# Designing a minibinder for a Microbulbifer 2Fe-2S protein

The target is a 2Fe-2S iron-sulfur cluster-binding protein from an unclassified Microbulbifer.

Target sequence: MEIQVKTREGESQSIEVESGSNLMQVLSEDFDVAGTCGGSASCGTCHIYLNATWTQILGEQTEDESYMLEALADMVEVRPGSRLACQITLCEEHCGLQLELAPEV

Starting binder sequence: DDYEDEIKIYRMIYRFHRNMRKIFSNILRLLILIRYLNHHHHHHHHHHKKLIKKLKKQIRTQIKIALRVFYKFIIRVLRILRRRRRR

Backbone model:
Amino acid sequence: MEIQVKTREGESQSIEVESGSNLMQVLSEDFDVAGTCGGSASCGTCHIYLNATWTQILGEQTEDESYMLEALADMVEVRPGSRLACQITLCEEHCGLQLELAPEV
Amino acid sequence: DDYEDEIKIYRMIYRFHRNMRKIFSNILRLLILIRYLNHHHHHHHHHHKKLIKKLKKQIRTQIKIALRVFYKFIIRVLRILRRRRRR
């Protein structure tokens, strides 16, 4: 399956990913995403922005994700479409996912 | 009601403790990696020097996040305690 990533520099790249993959791990391989917390929603390095359509498709933030995003709000822009990529497991319904990397904290 | 407030405070303490443990674990992991790189870098030290600088920046970010988590926790607890005093 394929997803589109807009880098912090504004460049869009398409990458091929496997269904069942953790989005943060995918991003850490090809982009400047550190993944410091290993998926525990505690470091903020995997912060991304989704448009309104993909926000609806991917569903709600987890409780820990929301808690971390609230703490980040003073350091970086947090939008309605903000997510932590480590909380997203890719599936075939996510083919064509469009995301933007948030500024580095 | 006092019972509901006690449950809210307990949940807040649990969430705070859980998230602070994760943040401190992140910092510890980064410090261990920096110590390893400093100890075993004798043939790639230019590359490791840039990586160490990046890891130190990540530690500073984690400390900033910990301070914000702590501040938000304190404010929320004090807000509940002020409401109880008015009763």

Every structure described here, and the effect of every mutation, comes from prediction rather than measurement.

## 1. Isoleucine in place of His48

Isoleucine in place of His48, in the binder's second helix, is computed to be favorable. Neither side chain makes lasting contact with the target, so the interface offers no explanation, and any benefit is presumably indirect. This variant becomes the template, the best design so far and the basis for further mutations.

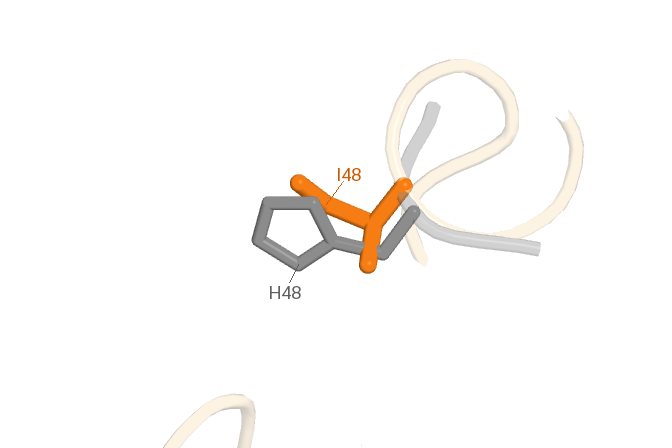
Isoleucine in place of binder His48, with the old side chain gray and the new one orange; target residues, blue in these close-ups, are too distant to appear. These views use one predicted model apiece and draw its polar contacts as dashes; the text counts only contacts that most of the models share.

## 2. Methionine in place of Gln62

With methionine in place of Gln62 in the second helix, computed binding goes down. The glutamine rests against target Cys43 and hydrogen-bonds to its backbone. Methionine preserves the packing but not the bond, and binder Asn26 also loses its bond to the backbone of target Ser42. This loop, with its available backbone groups, appears to prefer a polar partner. Gln62 stays.

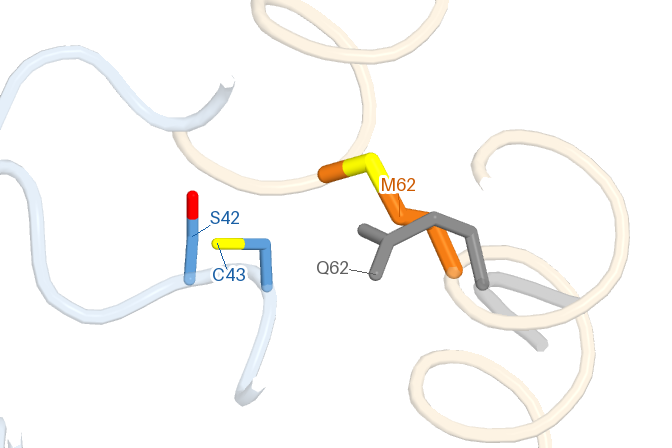
Methionine in place of binder Gln62, beside target Ser42 and Cys43.

## 3. Tryptophan in place of Gln58

Tryptophan in place of Gln58, one helical turn earlier, is computed to be unfavorable. In the template, the glutamine hydrogen-bonds to target Thr36. The variant cannot be placed reliably on the target, so its contacts are unknown. A bulky, rigid indole may fit poorly where a slender amide reaches the loop, and the glutamine is kept.

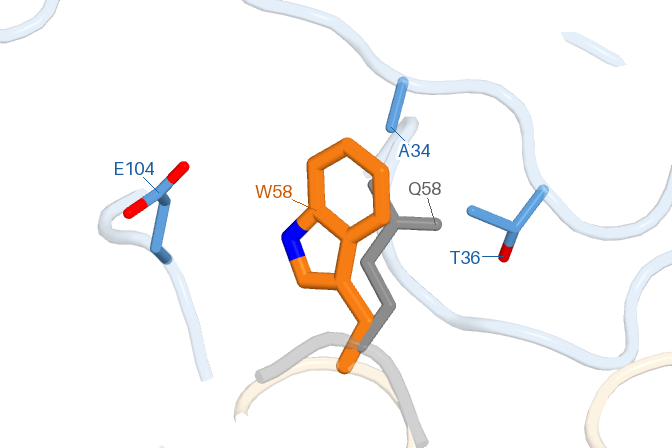
Tryptophan in place of binder Gln58, near target Ala34, Thr36 and Glu104.

## 4. Aspartate in place of Asn26

Computed binding falls sharply with aspartate in place of Asn26, in the first helix. The asparagine lies against target Cys37 and hydrogen-bonds to both the side chain and backbone of target Ser42. The variant's position on the target is uncertain. Aspartate has nearly the same shape, but lacks the amide's hydrogen-bond donor and brings a negative charge to an acidic target, either of which could be costly. The template is unchanged.

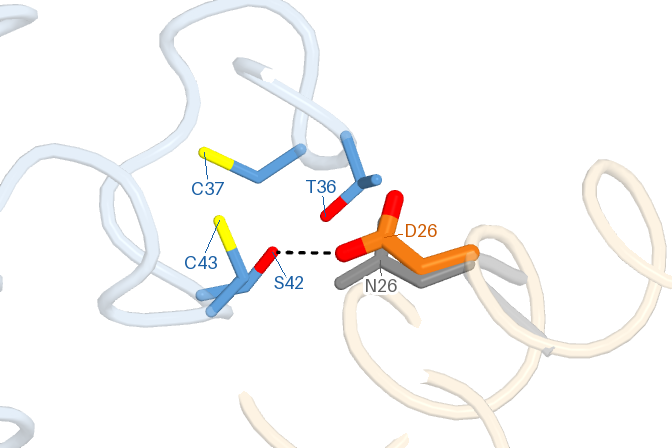
Aspartate in place of binder Asn26, with target Thr36, Cys37, Ser42 and Cys43.

## 5. Aspartate in place of Arg76

Aspartate in place of Arg76, late in the second helix, leaves computed binding about the same. The arginine only grazes target Glu70, and the aspartate has no persistent partner, while binder Lys72 picks up contact with target Tyr67. The charge reversal is probably tolerated because it lies at the rim of the interface. It is not adopted.

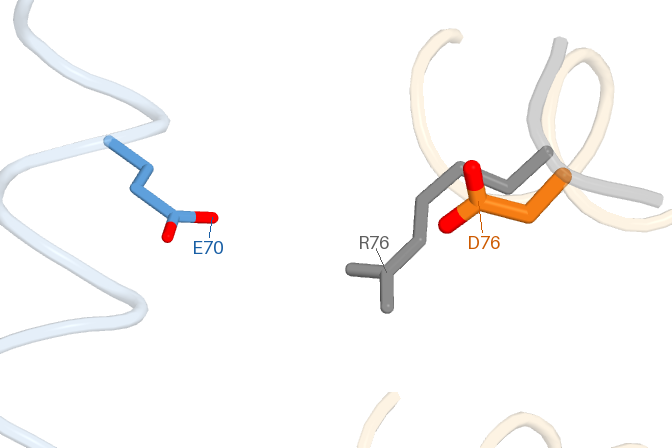
Aspartate in place of binder Arg76, near target Glu70.

## 6. Leucine in place of Gln62

Leucine in place of Gln62 lowers computed binding. No dependable arrangement of the complex emerges, but a hydrocarbon side chain cannot reproduce the glutamine's hydrogen bond to the backbone of target Cys43. Together with the methionine variant, this suggests that hydrophobic packing is an inadequate substitute here. The template retains Gln62.

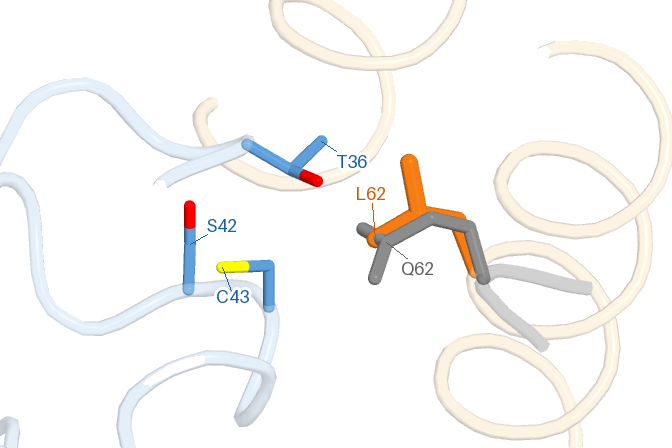
Leucine in place of binder Gln62, alongside target Thr36, Ser42 and Cys43.

## 7. Methionine in place of Asn19

With methionine in place of Asn19 in the first helix, computed binding rises sharply. The asparagine touches only target Tyr67, whereas methionine also reaches Ser42, Asp64 and Met68. A long, flexible, nonpolar side chain probably fills the space between the target's loop and helix better than a short amide.

Elsewhere, binder Arg11 gains a salt bridge to target Glu63, and binder Gln62 bonds to the backbone of target Ser42. Binder Lys54 loses its salt bridge to target Asp32, and binder Thr61 its bond to the backbone of target Val105. This variant becomes the template.

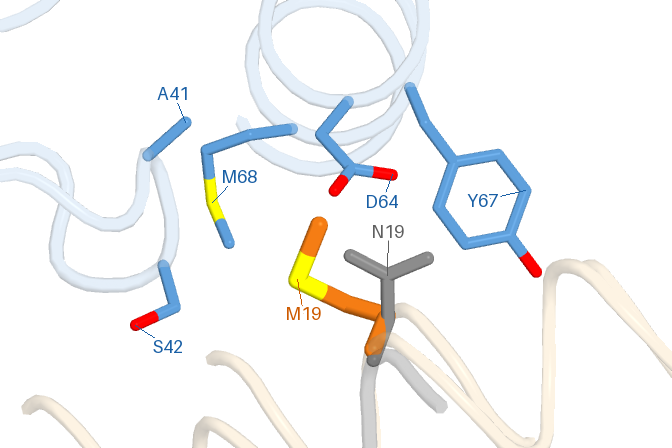
Methionine in place of binder Asn19, among target Ala41, Ser42, Asp64, Tyr67 and Met68.

## 8. Alanine in place of Thr61

Alanine in place of Thr61, in the second helix, is computed to be strongly unfavorable. Threonine packs against the target's terminal Val105, while the smaller alanine just brushes Val105 and Thr45. The whole binder shifts: its Met19 leaves target Asp64 and Tyr67, and its Lys22 moves onto target Thr36 and Cys37. The penalty may reflect this repositioning more than the small local loss. Thr61 is retained.

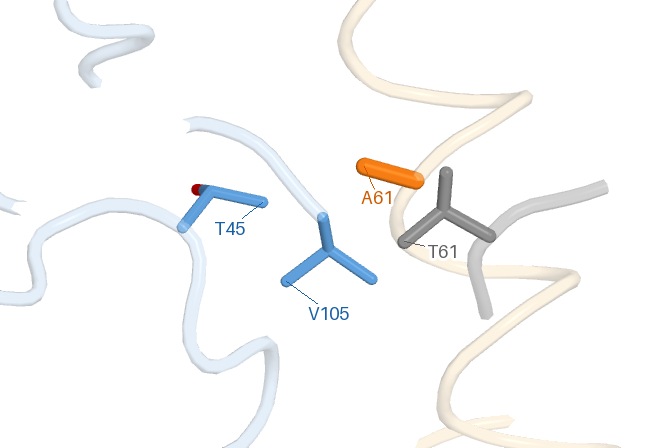
Alanine in place of binder Thr61, near target Thr45 and Val105.

## 9. Aspartate, lysine and lysine at positions 26, 62 and 76

This variant combines aspartate in place of Asn26, lysine in place of Gln62 and lysine in place of Arg76, and computed binding goes down. Much of the local bonding survives. Binder Asp26 still touches target Cys37 and bonds to Ser42, so aspartate can occupy this site. Binder Lys62 keeps the bond to the backbone of target Ser42 but loses the packing on Cys43. Binder Lys76 forms the salt bridge to target Glu70 that arginine makes in the current template.

Farther away, binder Arg11, Ile65 and Lys72 lose contact with target Glu63, Met75 and Glu70, respectively. The decline cannot be assigned to one mutation, and none is carried forward.

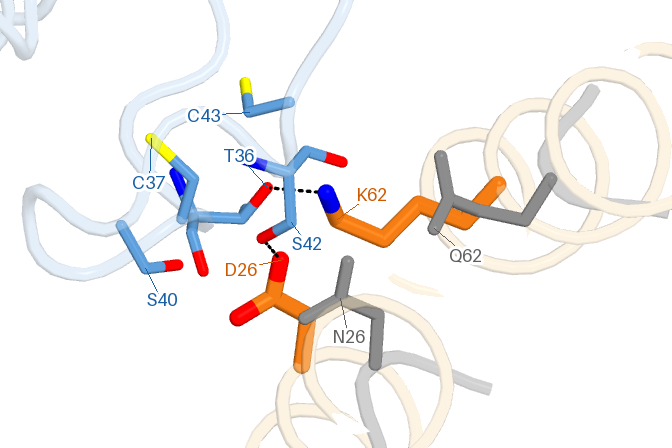
Aspartate in place of binder Asn26 and lysine in place of Gln62, with target Cys37, Ser40, Ser42 and Cys43.

## 10. Methionine, tyrosine and methionine at positions 15, 16 and 69

Methionine in place of Arg15, tyrosine in place of Phe16 and methionine in place of Val69 are together computed to be favorable. In the first helix, Met15 gives up the arginine's salt bridge to target Glu63 but still packs against Glu63 and Tyr67. Binder Tyr16, like the phenylalanine, only skims target Tyr67. In the second helix, Met69 extends the valine's contact with target Tyr67 to Met68 and Ala71.

Among other adjustments, binder Thr61 regains its bond to the backbone of target Val105, and binder Met19 loses contact with target Met68. Broader nonpolar coverage of the target helix is a plausible source of the gain, although no mutation is tested alone. All three enter the template.

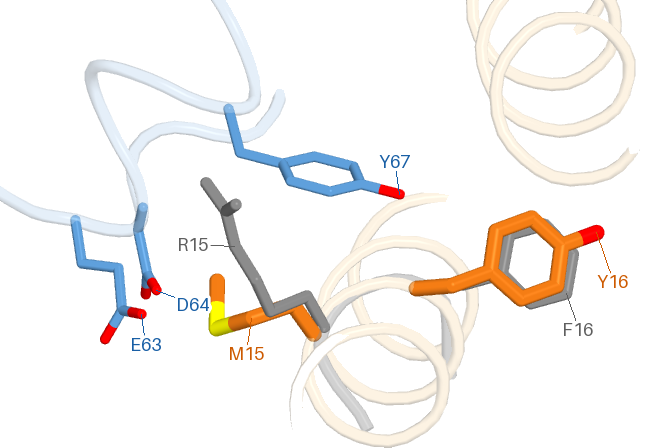
Methionine in place of binder Arg15 and tyrosine in place of Phe16, facing target Glu63, Asp64 and Tyr67.

## 11. Methionine in place of Lys64

Computed binding is essentially unchanged by methionine in place of the binder's Lys64. Both residues lie against target Met75 from the second helix. Lysine's hydrocarbon stem apparently serves as well as methionine, with little need for the terminal charge. The template keeps lysine.

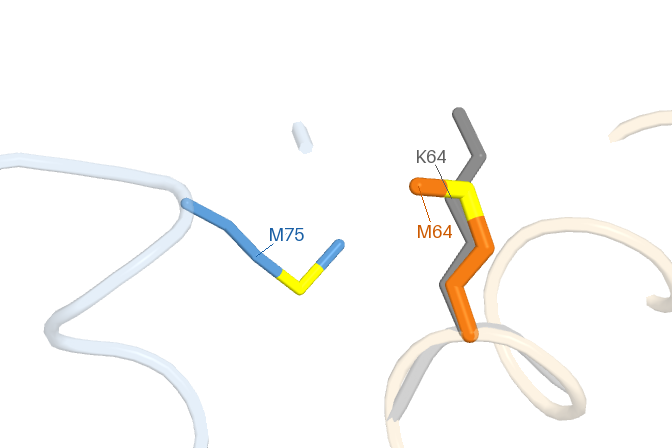
Methionine in place of binder Lys64, next to target Met75.

## 12. Leucine, proline and serine at positions 26, 54 and 62

With leucine in place of Asn26, proline in place of Lys54 and serine in place of Gln62, computed binding drops steeply. The variant has no trustworthy placement, so explanations rest on the template's contacts. Leucine cannot supply the asparagine's hydrogen bond to target Ser42. Proline cannot form the salt bridge that Lys54 again makes to target Asp32, and may distort the second helix. Serine may be too short to reach target Ser42 and Cys43. Any of these could contribute, and all are discarded.

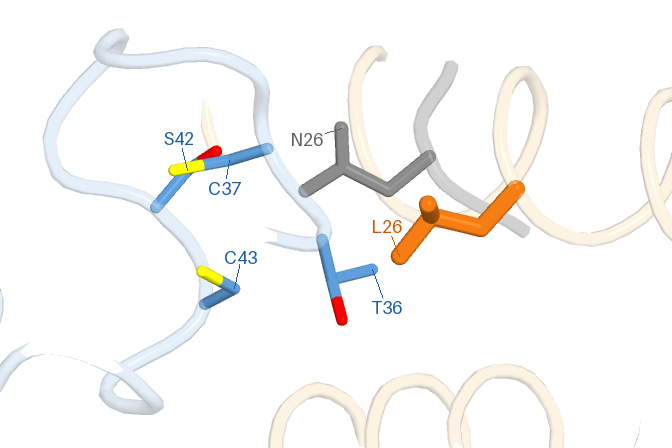
Leucine in place of binder Asn26, laid onto the template's pose beside target Thr36, Cys37, Ser42 and Cys43.

## 13. Methionine, leucine and phenylalanine at positions 26, 61 and 69

A variant carrying methionine in place of Asn26, leucine in place of Thr61 and phenylalanine in place of Met69 is computed to be highly unfavorable. Binder Met26 makes neither of the asparagine's contacts with target Cys37 and Ser42. Binder Leu61 packs against target Thr45 and Val105 without threonine's hydrogen bond, and binder Phe69 touches target Tyr67 and Ala71 but misses Met68.

The binder also moves, taking its Arg18 and Met19 away from target Asp64. Added hydrophobic bulk does not seem to compensate for the lost interactions, though individual effects cannot be separated. The template stands.

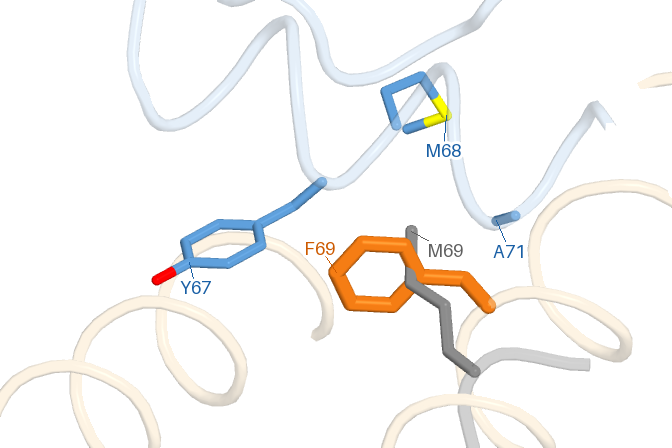
Phenylalanine in place of binder Met69, with target Tyr67, Met68 and Ala71.

## 14. Glutamine, phenylalanine and asparagine at positions 11, 22 and 72

Glutamine in place of Arg11, phenylalanine in place of Lys22 and asparagine in place of Lys72 bring a large fall in computed binding. Each removes a salt bridge, to target Glu63, Asp64 and Asp74, respectively. Binder Gln11 and Asn72 are left with only glancing contacts. Binder Phe22 packs against target Cys37, Ser40 and Ser42 but lacks lysine's hydrogen bond to the Ser40 backbone, and the binder settles in a different position. These positive charges may collectively align it on the acidic surface. The original residues are kept.

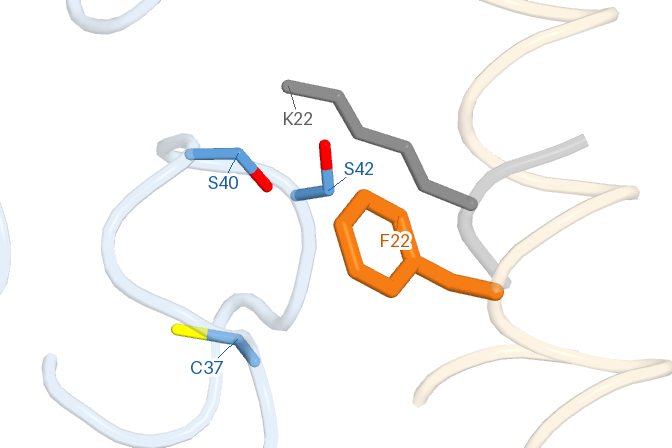
Phenylalanine in place of binder Lys22, with the old binder laid onto the new pose near target Cys37, Ser40 and Ser42.

## 15. Phenylalanine in place of Ile65

Computed binding goes down with phenylalanine in place of Ile65, in the second helix. Isoleucine sits on a hydrophobic patch formed by target Met68, Leu72 and Met75. Phenylalanine keeps these partners and adds Cys43 and Ala71, while binder Lys72 gains a bond to the backbone of target Glu70. The contacts therefore do not explain the decline; the ring may simply fit less comfortably. Ile65 remains.

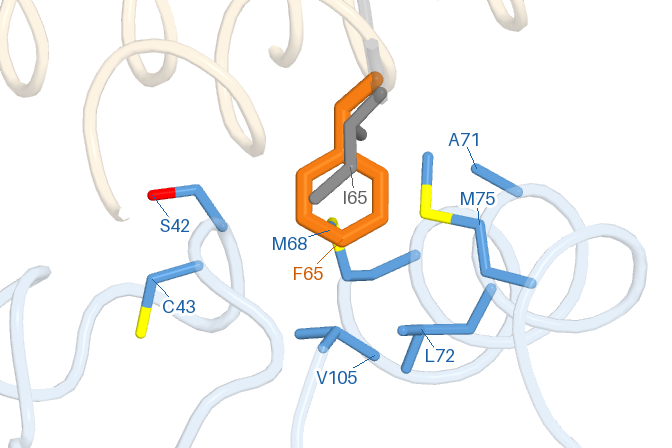
Phenylalanine in place of binder Ile65, among target Cys43, Met68, Ala71, Leu72 and Met75.

## 16. Alanine in place of Thr61

Alanine in place of Thr61, introduced into the current template, makes little difference to computed binding. It loses the hydrogen bond to the backbone of target Val105 but still packs against that residue. The same mutation displaces the binder in variant 8, so its effect depends on the surrounding sequence. The mutations from variant 10 may now hold the binder more securely. Threonine is kept.

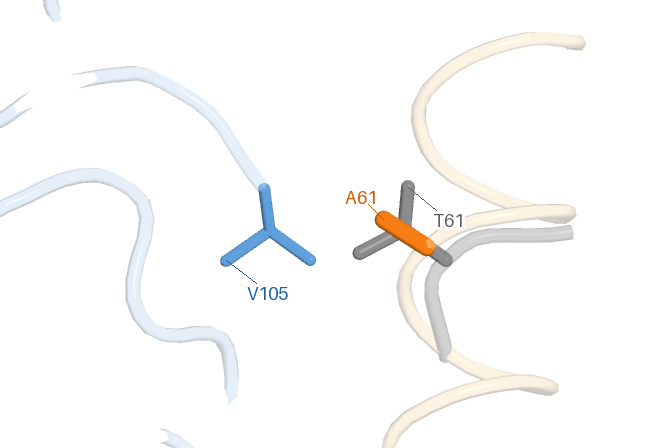
Alanine in place of binder Thr61, beside target Val105.

## The final design

The best design overall is variant 10, with methionine in place of Arg15, Asn19 and Val69, tyrosine in place of Phe16 and isoleucine in place of His48. Its computed binding is far above that of the starting design, and its interface is predicted with confidence.

Final binder sequence: DDYEDEIKIYRMIYMYHRMMRKIFSNILRLLILIRYLNHHHHHHHHHIKKLIKKLKKQIRTQIKIALRMFYKFIIRVLRILRRRRRR

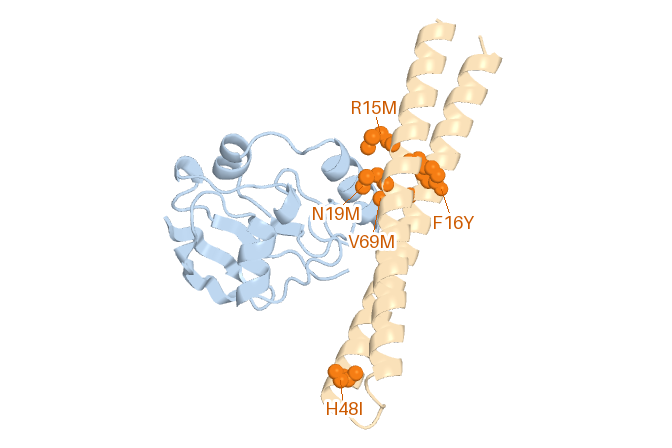
The final complex, with the target pale blue, the binder pale orange and side chains that differ from the start as orange spheres.

## What the predictions favor

Along the target's helical surface, the predictions favor flexible or aliphatic nonpolar side chains. Binder Met19, against target Asp64 and Tyr67, has the clearest support. Binder Met15 and Met69 also cover target Tyr67, though their benefit is seen only in combination with Tyr16. Binder position 65 suits isoleucine better than phenylalanine on the target's Met68, Leu72 and Met75 patch.

At the target loop spanning Thr36 to Cys43, the predictions favor neutral amides: binder Asn26, Gln58 and Gln62. Around these regions, binder Arg11, Arg18, Lys22, Lys54, Lys57, Arg68 and Lys72 pair with target carboxylates. Binder positions 64 and 76 tolerate the mutations tested singly, whereas tolerance at 61 depends on the template.

The changes to avoid, on this computed evidence, are hydrophobic replacements for the loop-binding amides, aspartate at binder position 26, and removal of several salt bridges at once. A larger side chain with more contacts does not by itself improve predicted binding.